Interviewer: The target is a DUF7673 domain-containing protein from Pseudomonadota: MNESTRTDQVASLEKLLRIATQSDTGQARVIATVLASCYNGYRFKVDLTDLRLLDTDLLEHVINVLRLDHSPVQEVHRYFKNGGQIWEQMIKDWGLEKPRRARD

The starting minibinder is: QDFFFFPLEENIDEKVSAILRVAYSDIEENKGDKAAAEKSVAKAVAQLKKQGVEEKEIKKYYDFFQKLIQQ

Here is the predicted structure of the unmutated complex.
């Protein structure tokens, strides 16, 4: 049972990553911030009220990813070849890098 | 740019893709422990069979993972 649950959660992770890297919508930006925060919670924070922008099915996928990352067997980017490069490119494309560290 | 570790068709079944990603991740974590990596491959093959993946396609994935283990 744990095995199929993790597989379903990783399927949600891939779907969200495709949206965050292949779409230019407000929902895709929110998804990108969630994925960035899972990847590095020190560098990236998510405004939880932004989740209100998500269609219900996308919110369900976000919740699946949060369940995956709650008790992580593996970091989210390690499910993808060149995952670190993929996340850093997504971060750059959305301009996510600076909002928290700019206070320093 | 291909965001995924396989140059797979864009219409690959989501569960099949997830099975492959779990296996990829587990094999990479077990670099230096080939016996554990082989168990991860066997697990993935069993899951692919349960999803109804053709034996010819399963062999392609198996061969890829075997090459990955040997790196």
């Amino acid at each position: 049972m744990n095995e199929s649950t993790r597989t379903d959660q990783v399927a949600s992770l891939e779907k969200l990553l495709r949206i965050a890297t292949q779409s230019d919508t407000g929902q895709a930006r929110v998804i990108a911030t969630v994925l960035a925060s899972c990847y590095n919670g020190y560098r990236f924070k998510v405004d939880l009220t932004d989740l209100r922008l998500l269609d219900t099915d996308l919110l369900e996928h976000v919740i699946n990813v949060l369940r995956l990352d709650h008790s992580p067997v593996q970091e989210v980017h390690r499910y993808f070849k060149n995952g670190g490069q993929i996340w850093e490119q997504m971060i750059k494309d959305w301009g996510l890098e600076k909002p928290r560290r700019a206070r320093d | 740019q291909d965001f995924f570790f396989f140059p797979l068709e864009e219409n690959i079944d989501e569960k099949v893709s997830a099975i492959l990603r779990v296996a990829y991740s587990d094999i990479e974590e077990n670099k230096g422990d080939k016996a554990a990596a082989e168990k991860s491959v066997a697990k993935a093959v069993a899951q692919l069979k349960k999803q109804g993946v053709e034996e010819k396609e399963i062999k392609k994935y198996y061969d890829f993972f075997q090459k990955l283990i040997q790196q």

Designer: Every structure here, and every gain, loss or unchanged result, is a computational estimate rather than a measurement.

Interviewer: The first mutant carries p.Glu14Val and p.Arg21Tyr, in the binder's first helix. Binder Glu14 forms a salt bridge with target Lys15. Arg21 lies against target Val10, Glu14, Tyr79 and Phe80, pairing with that glutamate and hydrogen-bonding to the Tyr79 backbone. Is binding better, or not?

Designer: Not. It's predicted to be far worse, and no reliable complex emerges. A rigid tyrosine ring may fit poorly where flexible arginine lay, but either substitution could be responsible.

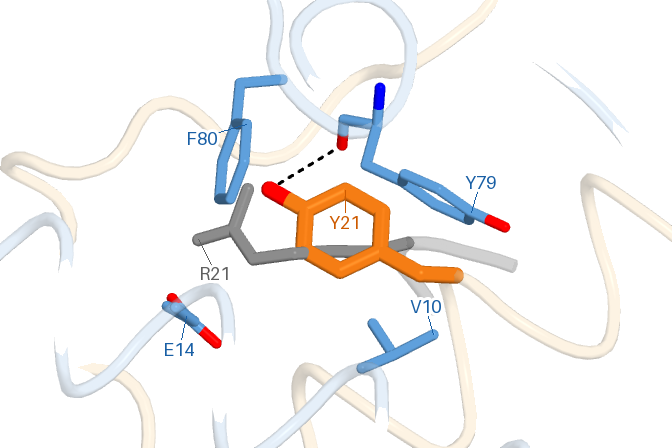
The p.Arg21Tyr site with target Val10, Glu14, Tyr79 and Phe80; close-ups show the old side chain gray, the new one orange and target residues blue. Each close-up shows one of several predicted models, with close polar atoms joined by dashes; a bond that most other predictions lack is treated as absent in the text.

Interviewer: Take p.Glu14Gln with p.Ser25Asp. The first neutralizes the binder's partner for Lys15; Ser25, further along that helix, hydrogen-bonds to target Gln74 and rests on Tyr79. Is the pair deleterious?

Designer: Yes, severely so in the prediction, which finds no dependable placement. A charged aspartate may be costly to bury against Tyr79, though its effect isn't isolated.

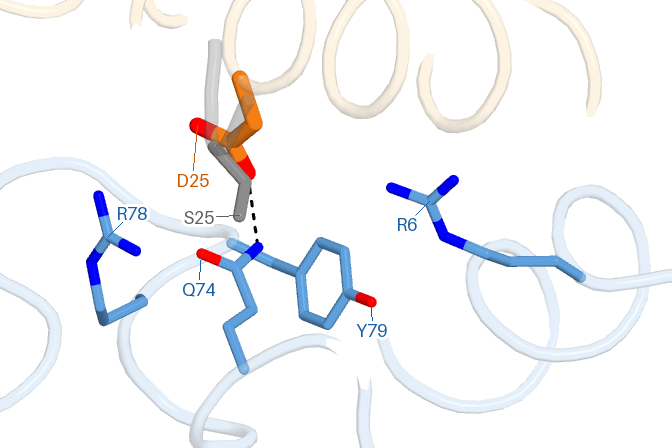
The p.Ser25Asp site with target Arg6, Gln74, Arg78 and Tyr79.

Interviewer: I'm deciding whether to order p.Ala18Asn. The binder's Ala18, in the first helix, nestles against target Thr7, Val10 and Ala11. Better or worse than the current lead?

Designer: Worse; predicted binding drops sharply, leaving the docking uncertain. The helices probably meet too closely here for a larger, polar side chain.

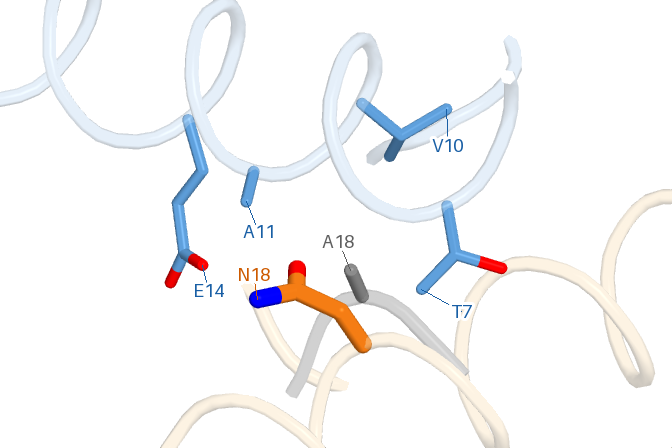
The p.Ala18Asn site with target Thr7, Val10, Ala11 and Glu14.

Interviewer: In the binder's second helix, Gln47 only grazes target Glu3 and Thr7. Does p.Gln47Ser make the binder stick better?

Designer: No, predicted binding stays roughly where it was. Serine makes no lasting contact, while binder Phe5 picks up target Phe80. The glutamine apparently contributes little, and we keep the starting design.

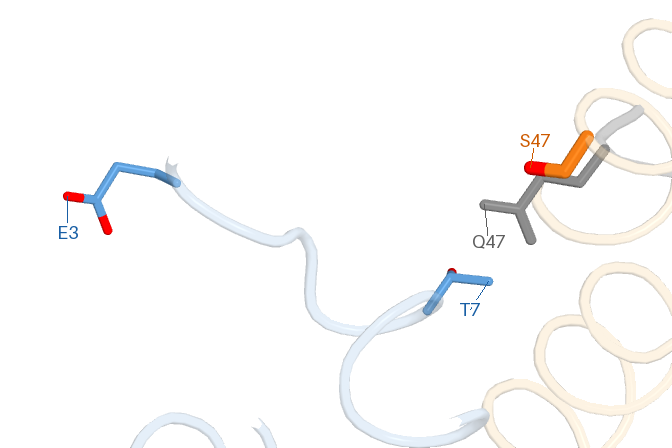
The p.Gln47Ser site with target Glu3 and Thr7.

Interviewer: p.Ala18Ile puts a hydrophobic side chain in alanine's spot against target Thr7, Val10 and Ala11. Should I worry about binding?

Designer: Yes, it's predicted to worsen greatly, with no trustworthy arrangement of the chains. Since polar and nonpolar replacements both suffer, size is the likely problem.

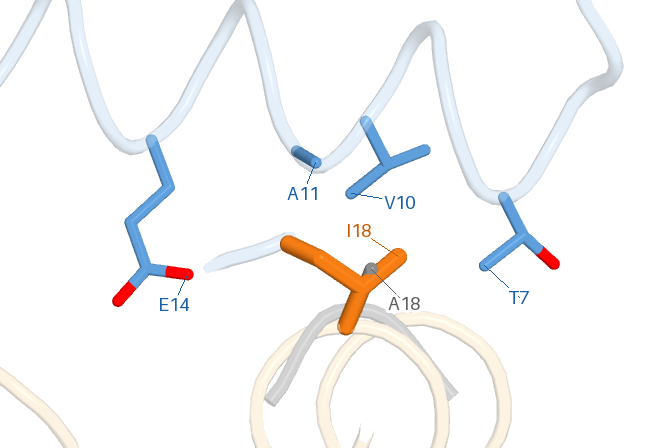
The p.Ala18Ile site with target Thr7, Val10, Ala11 and Glu14.

Interviewer: Would p.Ala18Leu, at that same spot, plus p.Gln47Ile, replacing the light touch on target Glu3 and Thr7, hurt the binder's grip?

Designer: Yes, the modelled grip weakens drastically and the complex is unresolved. Leucine suits helices but is still bulky. Crowding at 18 would be explanation enough, so isoleucine at 47 can't be judged.

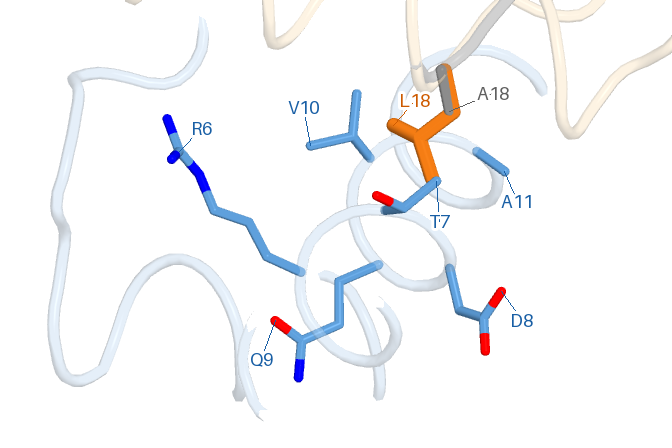
The p.Ala18Leu variant laid onto the earlier design's pose, with target Arg6, Thr7, Asp8, Gln9, Val10 and Ala11.

Interviewer: Glu57, in the binder's third helix, has no regular contact with the target. Is binding better after p.Glu57Asp?

Designer: Not better; it's predicted to be essentially unchanged. Aspartate keeps the charge and also stays clear of the target. We don't adopt it.

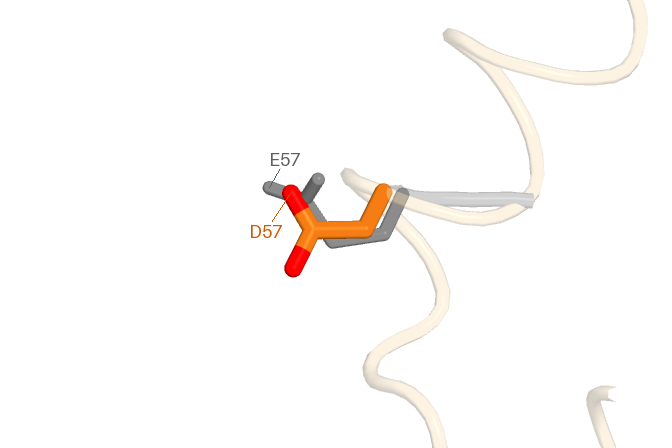
The p.Glu57Asp site, with no target residue near enough to draw.

Interviewer: Consider p.Phe5Ile with p.Asp26Arg. Phe5, in the binder's N-terminal loop, leans on target Lys81, and Asp26, in the first helix, forms a salt bridge with target Arg6. Is this deleterious?

Designer: Yes, the predicted loss is large, with no credible binding mode. Reversing the charge would set arginine against Arg6, which makes repulsion a plausible cause, though the loop substitution may contribute.

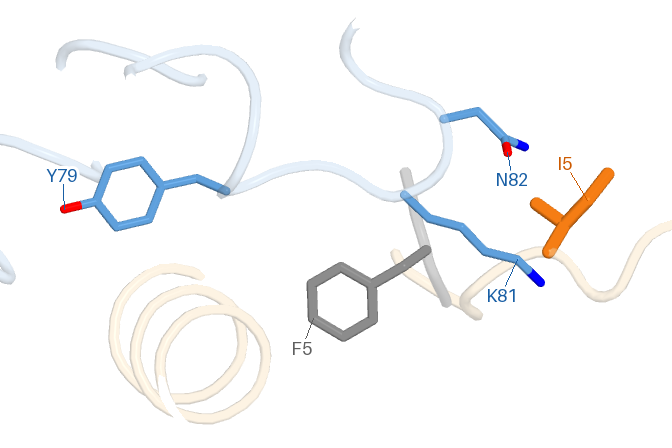
The p.Phe5Ile variant laid onto the earlier design's pose, with target Tyr79, Lys81 and Asn82.

Interviewer: What about ordering p.Phe4His with p.Ala18Leu? The binder's loop residue Phe4 contacts target Glu14, Arg18 and Phe80, and Ala18 faces Thr7, Val10 and Ala11. Better or worse?

Designer: Much worse by prediction, and the binder finds no convincing position. Every enlargement of Ala18 has gone this way, so we learn little about the histidine.

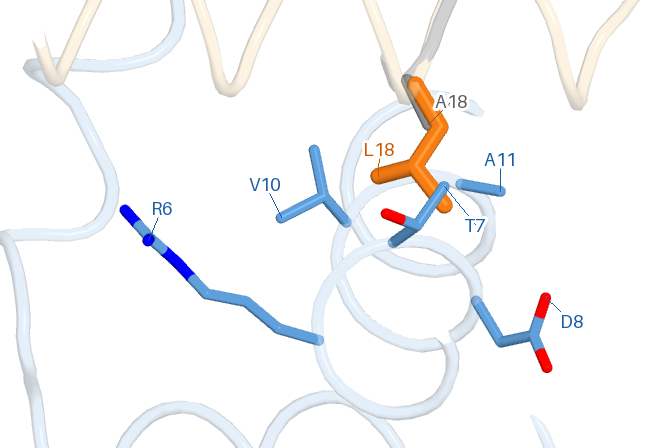
The p.Ala18Leu variant laid onto the earlier design's pose, with target Arg6, Thr7, Asp8, Val10 and Ala11.

Interviewer: p.Phe4Gln removes that same ring from target Glu14, Arg18 and Phe80. It comes with p.Lys43Asn in the binder's second helix, where lysine forms a salt bridge with target Glu3. Does this mutant stick better?

Designer: No, computed binding is about level. Gln4 has no persistent contact, and Asn43 hydrogen-bonds to Glu3. Neither original side chain seems essential, unless opposing effects cancel. The current lead stays.

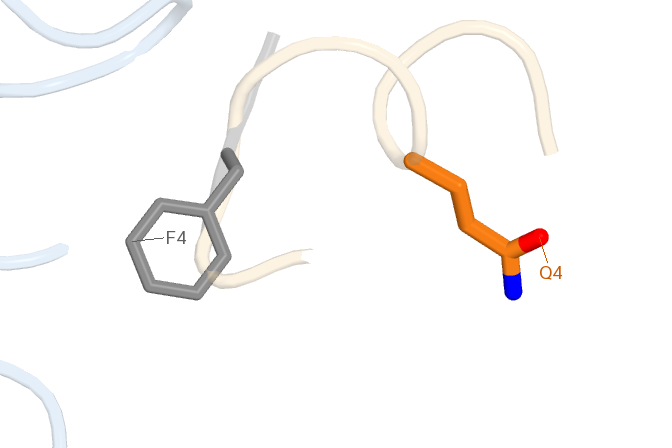
The p.Phe4Gln site with the old binder laid onto the new pose and no target residue near enough to draw.

Interviewer: In the binder's first helix, Lys15 brushes target Thr7 and Asp8, and Val22 sits against target Val10. Might p.Lys15Arg with p.Val22Gln wreck binding?

Designer: Yes, it's predicted to fall steeply, with no well-defined complex. Arginine preserves the charge, so I suspect the polar glutamine spoils a hydrophobic contact, but the pair can't settle that.

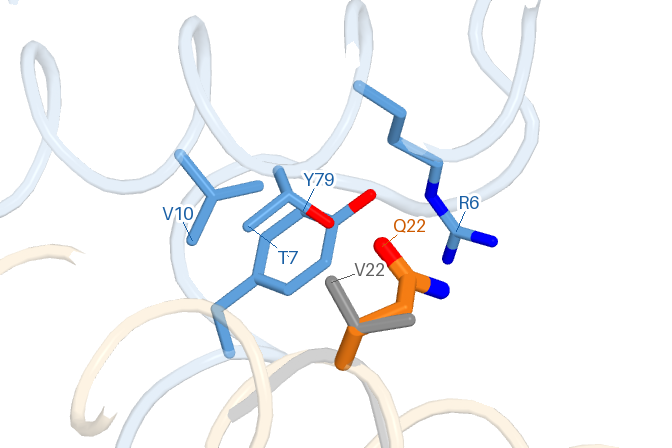
The p.Val22Gln variant laid onto the earlier design's pose, with target Arg6, Thr7, Val10 and Tyr79.

Interviewer: Would p.Phe5Leu alone, replacing the ring against target Lys81, hurt the grip?

Designer: No, predicted binding holds steady. Leu5 loses regular contact, but binder Phe3 gains target Leu17, Arg18 and Phe80. The loop seems able to compensate with another ring. We don't carry this forward.

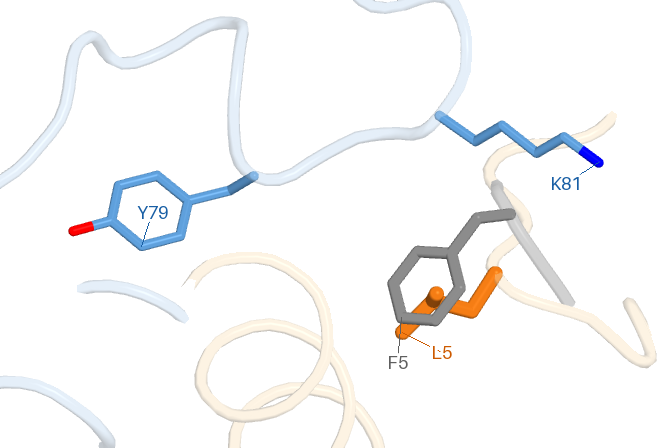
The p.Phe5Leu site with target Tyr79 and Lys81.

Interviewer: Is binding better after p.Glu14Ala, which takes away the binder's salt bridge to target Lys15?

Designer: Better, yes, in the prediction, and this becomes the current lead. Ala14 just skims target Ala11, so contacts don't explain the gain. Perhaps a small, helix-favoring residue is worth more than an exposed ion pair. Losing that bridge probably isn't, by itself, what sinks the valine and glutamine mutants.

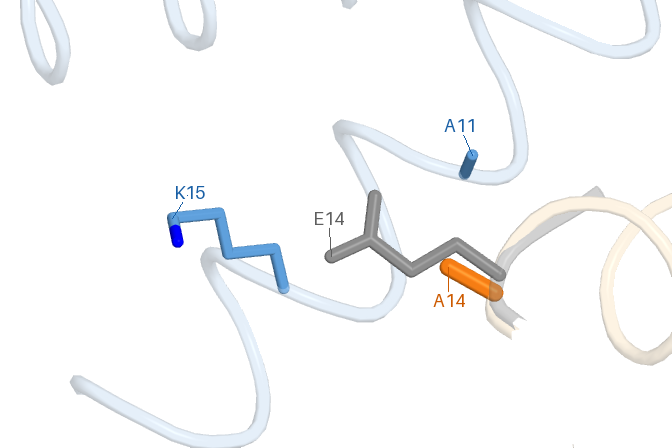
The p.Glu14Ala site with target Ala11 and Lys15.

Interviewer: On that background, binder Phe4 only just reaches target Lys81, and Ser17, in the first helix, hydrogen-bonds to target Glu14. Is p.Phe4Ile with p.Ser17His deleterious?

Designer: Yes, strongly, as modelled; no placement is reliable. Position 4 tolerates glutamine in an earlier mutant, which points tentatively to the histidine ring fitting badly beside target Glu14.

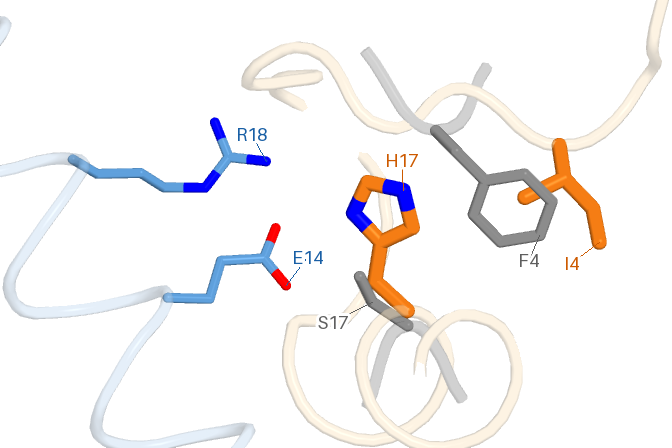
The p.Ser17His and p.Phe4Ile sites with target Glu14 and Arg18.

Interviewer: I'm weighing p.Ser17Arg with p.Arg21Leu. Both old residues engage target Glu14, serine by a hydrogen bond and arginine by a salt bridge. Arg21 also touches target Val10, Phe80 and the Tyr79 backbone. Better or worse than the current lead?

Designer: Better; predicted binding improves greatly, and we keep both. Arg17 takes over the salt bridge, despite lying near the target's positive Arg18. Leu21 fits against target Val10, Glu14 and Phe80, and binder Tyr24 gains Phe80. The likely benefit is a division of labor, with leucine covering the hydrophobic patch and arginine supplying charge from one turn away. Neither gets sole credit.

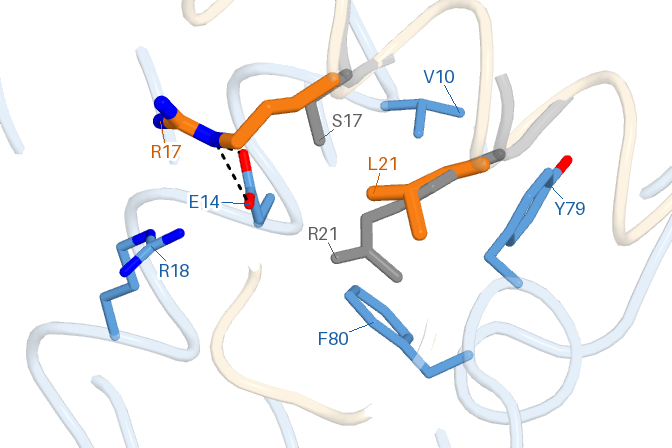
The p.Arg21Leu and p.Ser17Arg sites with target Val10, Glu14, Arg18, Tyr79 and Phe80.

Interviewer: Next is p.Leu8Phe with p.Arg17Ser. The binder's loop residue Leu8 makes slight contact with target Glu14, the salt-bridge partner of Arg17. Does it stick better?

Designer: No, it makes predicted binding far worse. The Phe8 backbone hydrogen-bonds to target Arg18, but Ser17 hardly reaches Glu14. With Arg21 already gone, neither position supplies the salt bridge, which probably matters, though the new ring could also cost something.

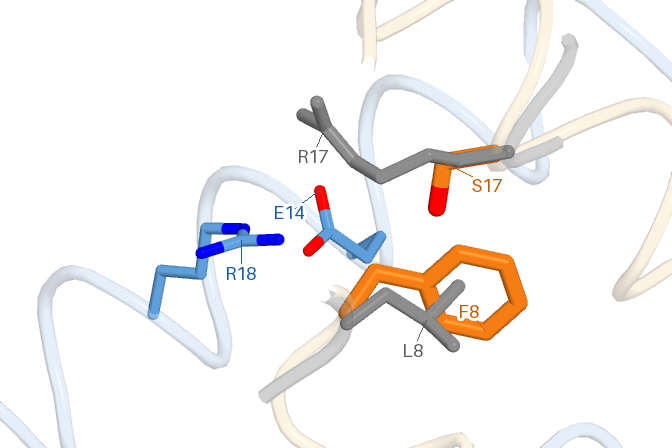
The p.Arg17Ser and p.Leu8Phe sites with target Glu14 and Arg18.

Interviewer: Binder Gln1 has no stable target contact, and Leu8 again just grazes target Glu14. Should p.Gln1Ser with p.Leu8Thr worry me?

Designer: No, it's predicted to enhance binding and becomes the current lead. Ser1 stays free, while Thr8 hydrogen-bonds to target Glu14 and Arg18, reaching the latter through its backbone too. The backbones of binder Phe4 and Phe6 gain hydrogen bonds to the target's Lys81 backbone and Asn82, respectively. Threonine's hydroxyl plausibly anchors the loop on this charged surface, although it isn't tested alone.

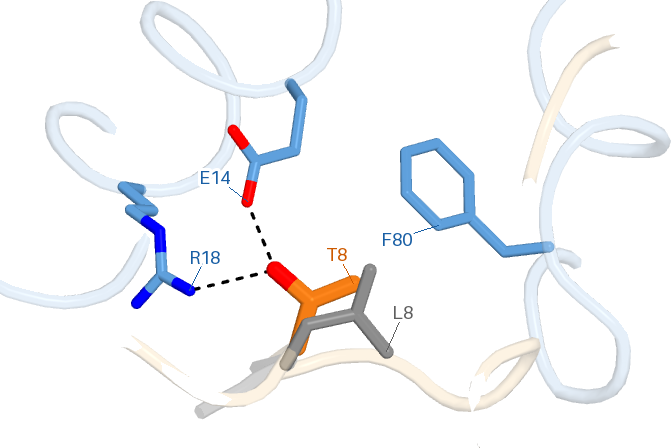
The p.Leu8Thr site with target Glu14, Arg18 and Phe80.

Interviewer: Binder Ser25 now hydrogen-bonds to target Arg6 and rests on Tyr79. Would p.Ser25Trp hurt the grip?

Designer: Yes, it's expected to weaken it a great deal. Tryptophan reaches target Gln74 and Arg78, but the binder shifts. Its Phe3 gains contacts, while Phe4, Phe5 and Phe6 lose theirs to target Lys81, Asn82 and Leu17, respectively. The ring is probably too large for the original seating.

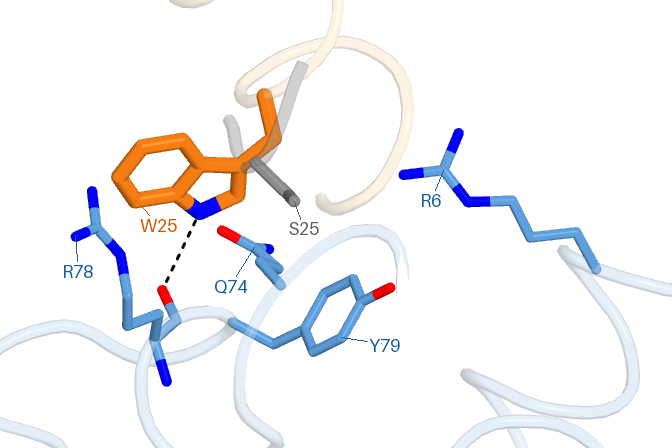
The p.Ser25Trp site with target Arg6, Gln74, Arg78 and Tyr79.

Interviewer: Binder Asp26 pairs with target Arg6 but also lies near the like-charged target Glu3. Is binding better after p.Asp26Gln?

Designer: Not better; it's predicted to be far worse. Gln26 scarcely meets Arg6. Binder Phe3 gains target Ile86, but the loop loses links to Lys81 and Asn82. The salt bridge apparently outweighs any repulsion from Glu3, which also fits the earlier arginine mutant.

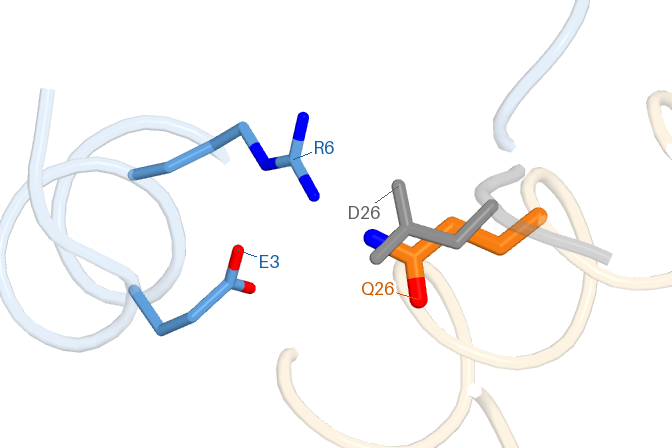
The p.Asp26Gln site with target Glu3 and Arg6.

Interviewer: Which design comes out best overall?

Designer: The one carrying p.Gln1Ser, p.Leu8Thr, p.Glu14Ala, p.Ser17Arg and p.Arg21Leu. It is predicted to bind far better than the start, with a confidently modelled interface. Its sequence is: SDFFFFPTEENIDAKVRAILLVAYSDIEENKGDKAAAEKSVAKAVAQLKKQGVEEKEIKKYYDFFQKLIQQ

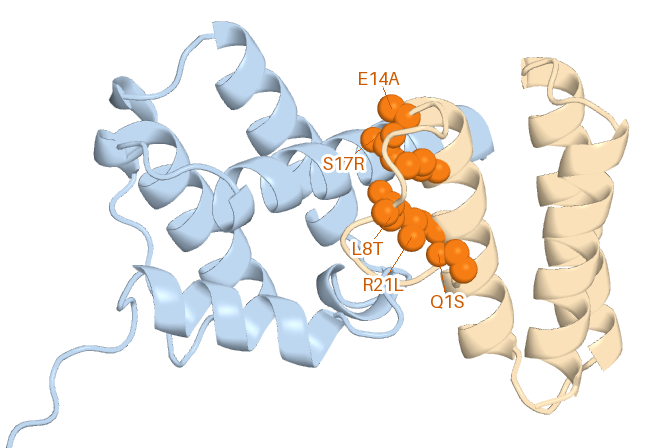
The final complex, with the target pale blue, the binder pale orange and side chains differing from the start as orange spheres.

Interviewer: So what does this target want from a binder?

Designer: The predictions favor a helix fitted closely against target Val10, with nonpolar residues at the center: alanine at binder position 18, leucine at 21 and valine at 22, while Tyr24 covers target Tyr79, Phe80 and Lys81. Complementary charges flank that core, with binder Arg17 meeting target Glu14 and Asp26 meeting Arg6. Small residues are favored at binder positions 14 and 25.

In the loop, the favored design uses a small hydrogen-bonding residue, Thr8, against target Glu14 and Arg18, and lays Phe6 across target Leu17, Arg18, Thr21, Phe80 and Ile86, though Phe6 is never varied. Binder positions 4, 5, 43, 47 and 57 tolerate some change in the starting design.

The predictions argue most clearly against enlarging Ala18, putting a bulky ring at 25 or removing the negative charge at 26. More tentatively, avoid making position 22 polar or leaving target Glu14 without a positive partner.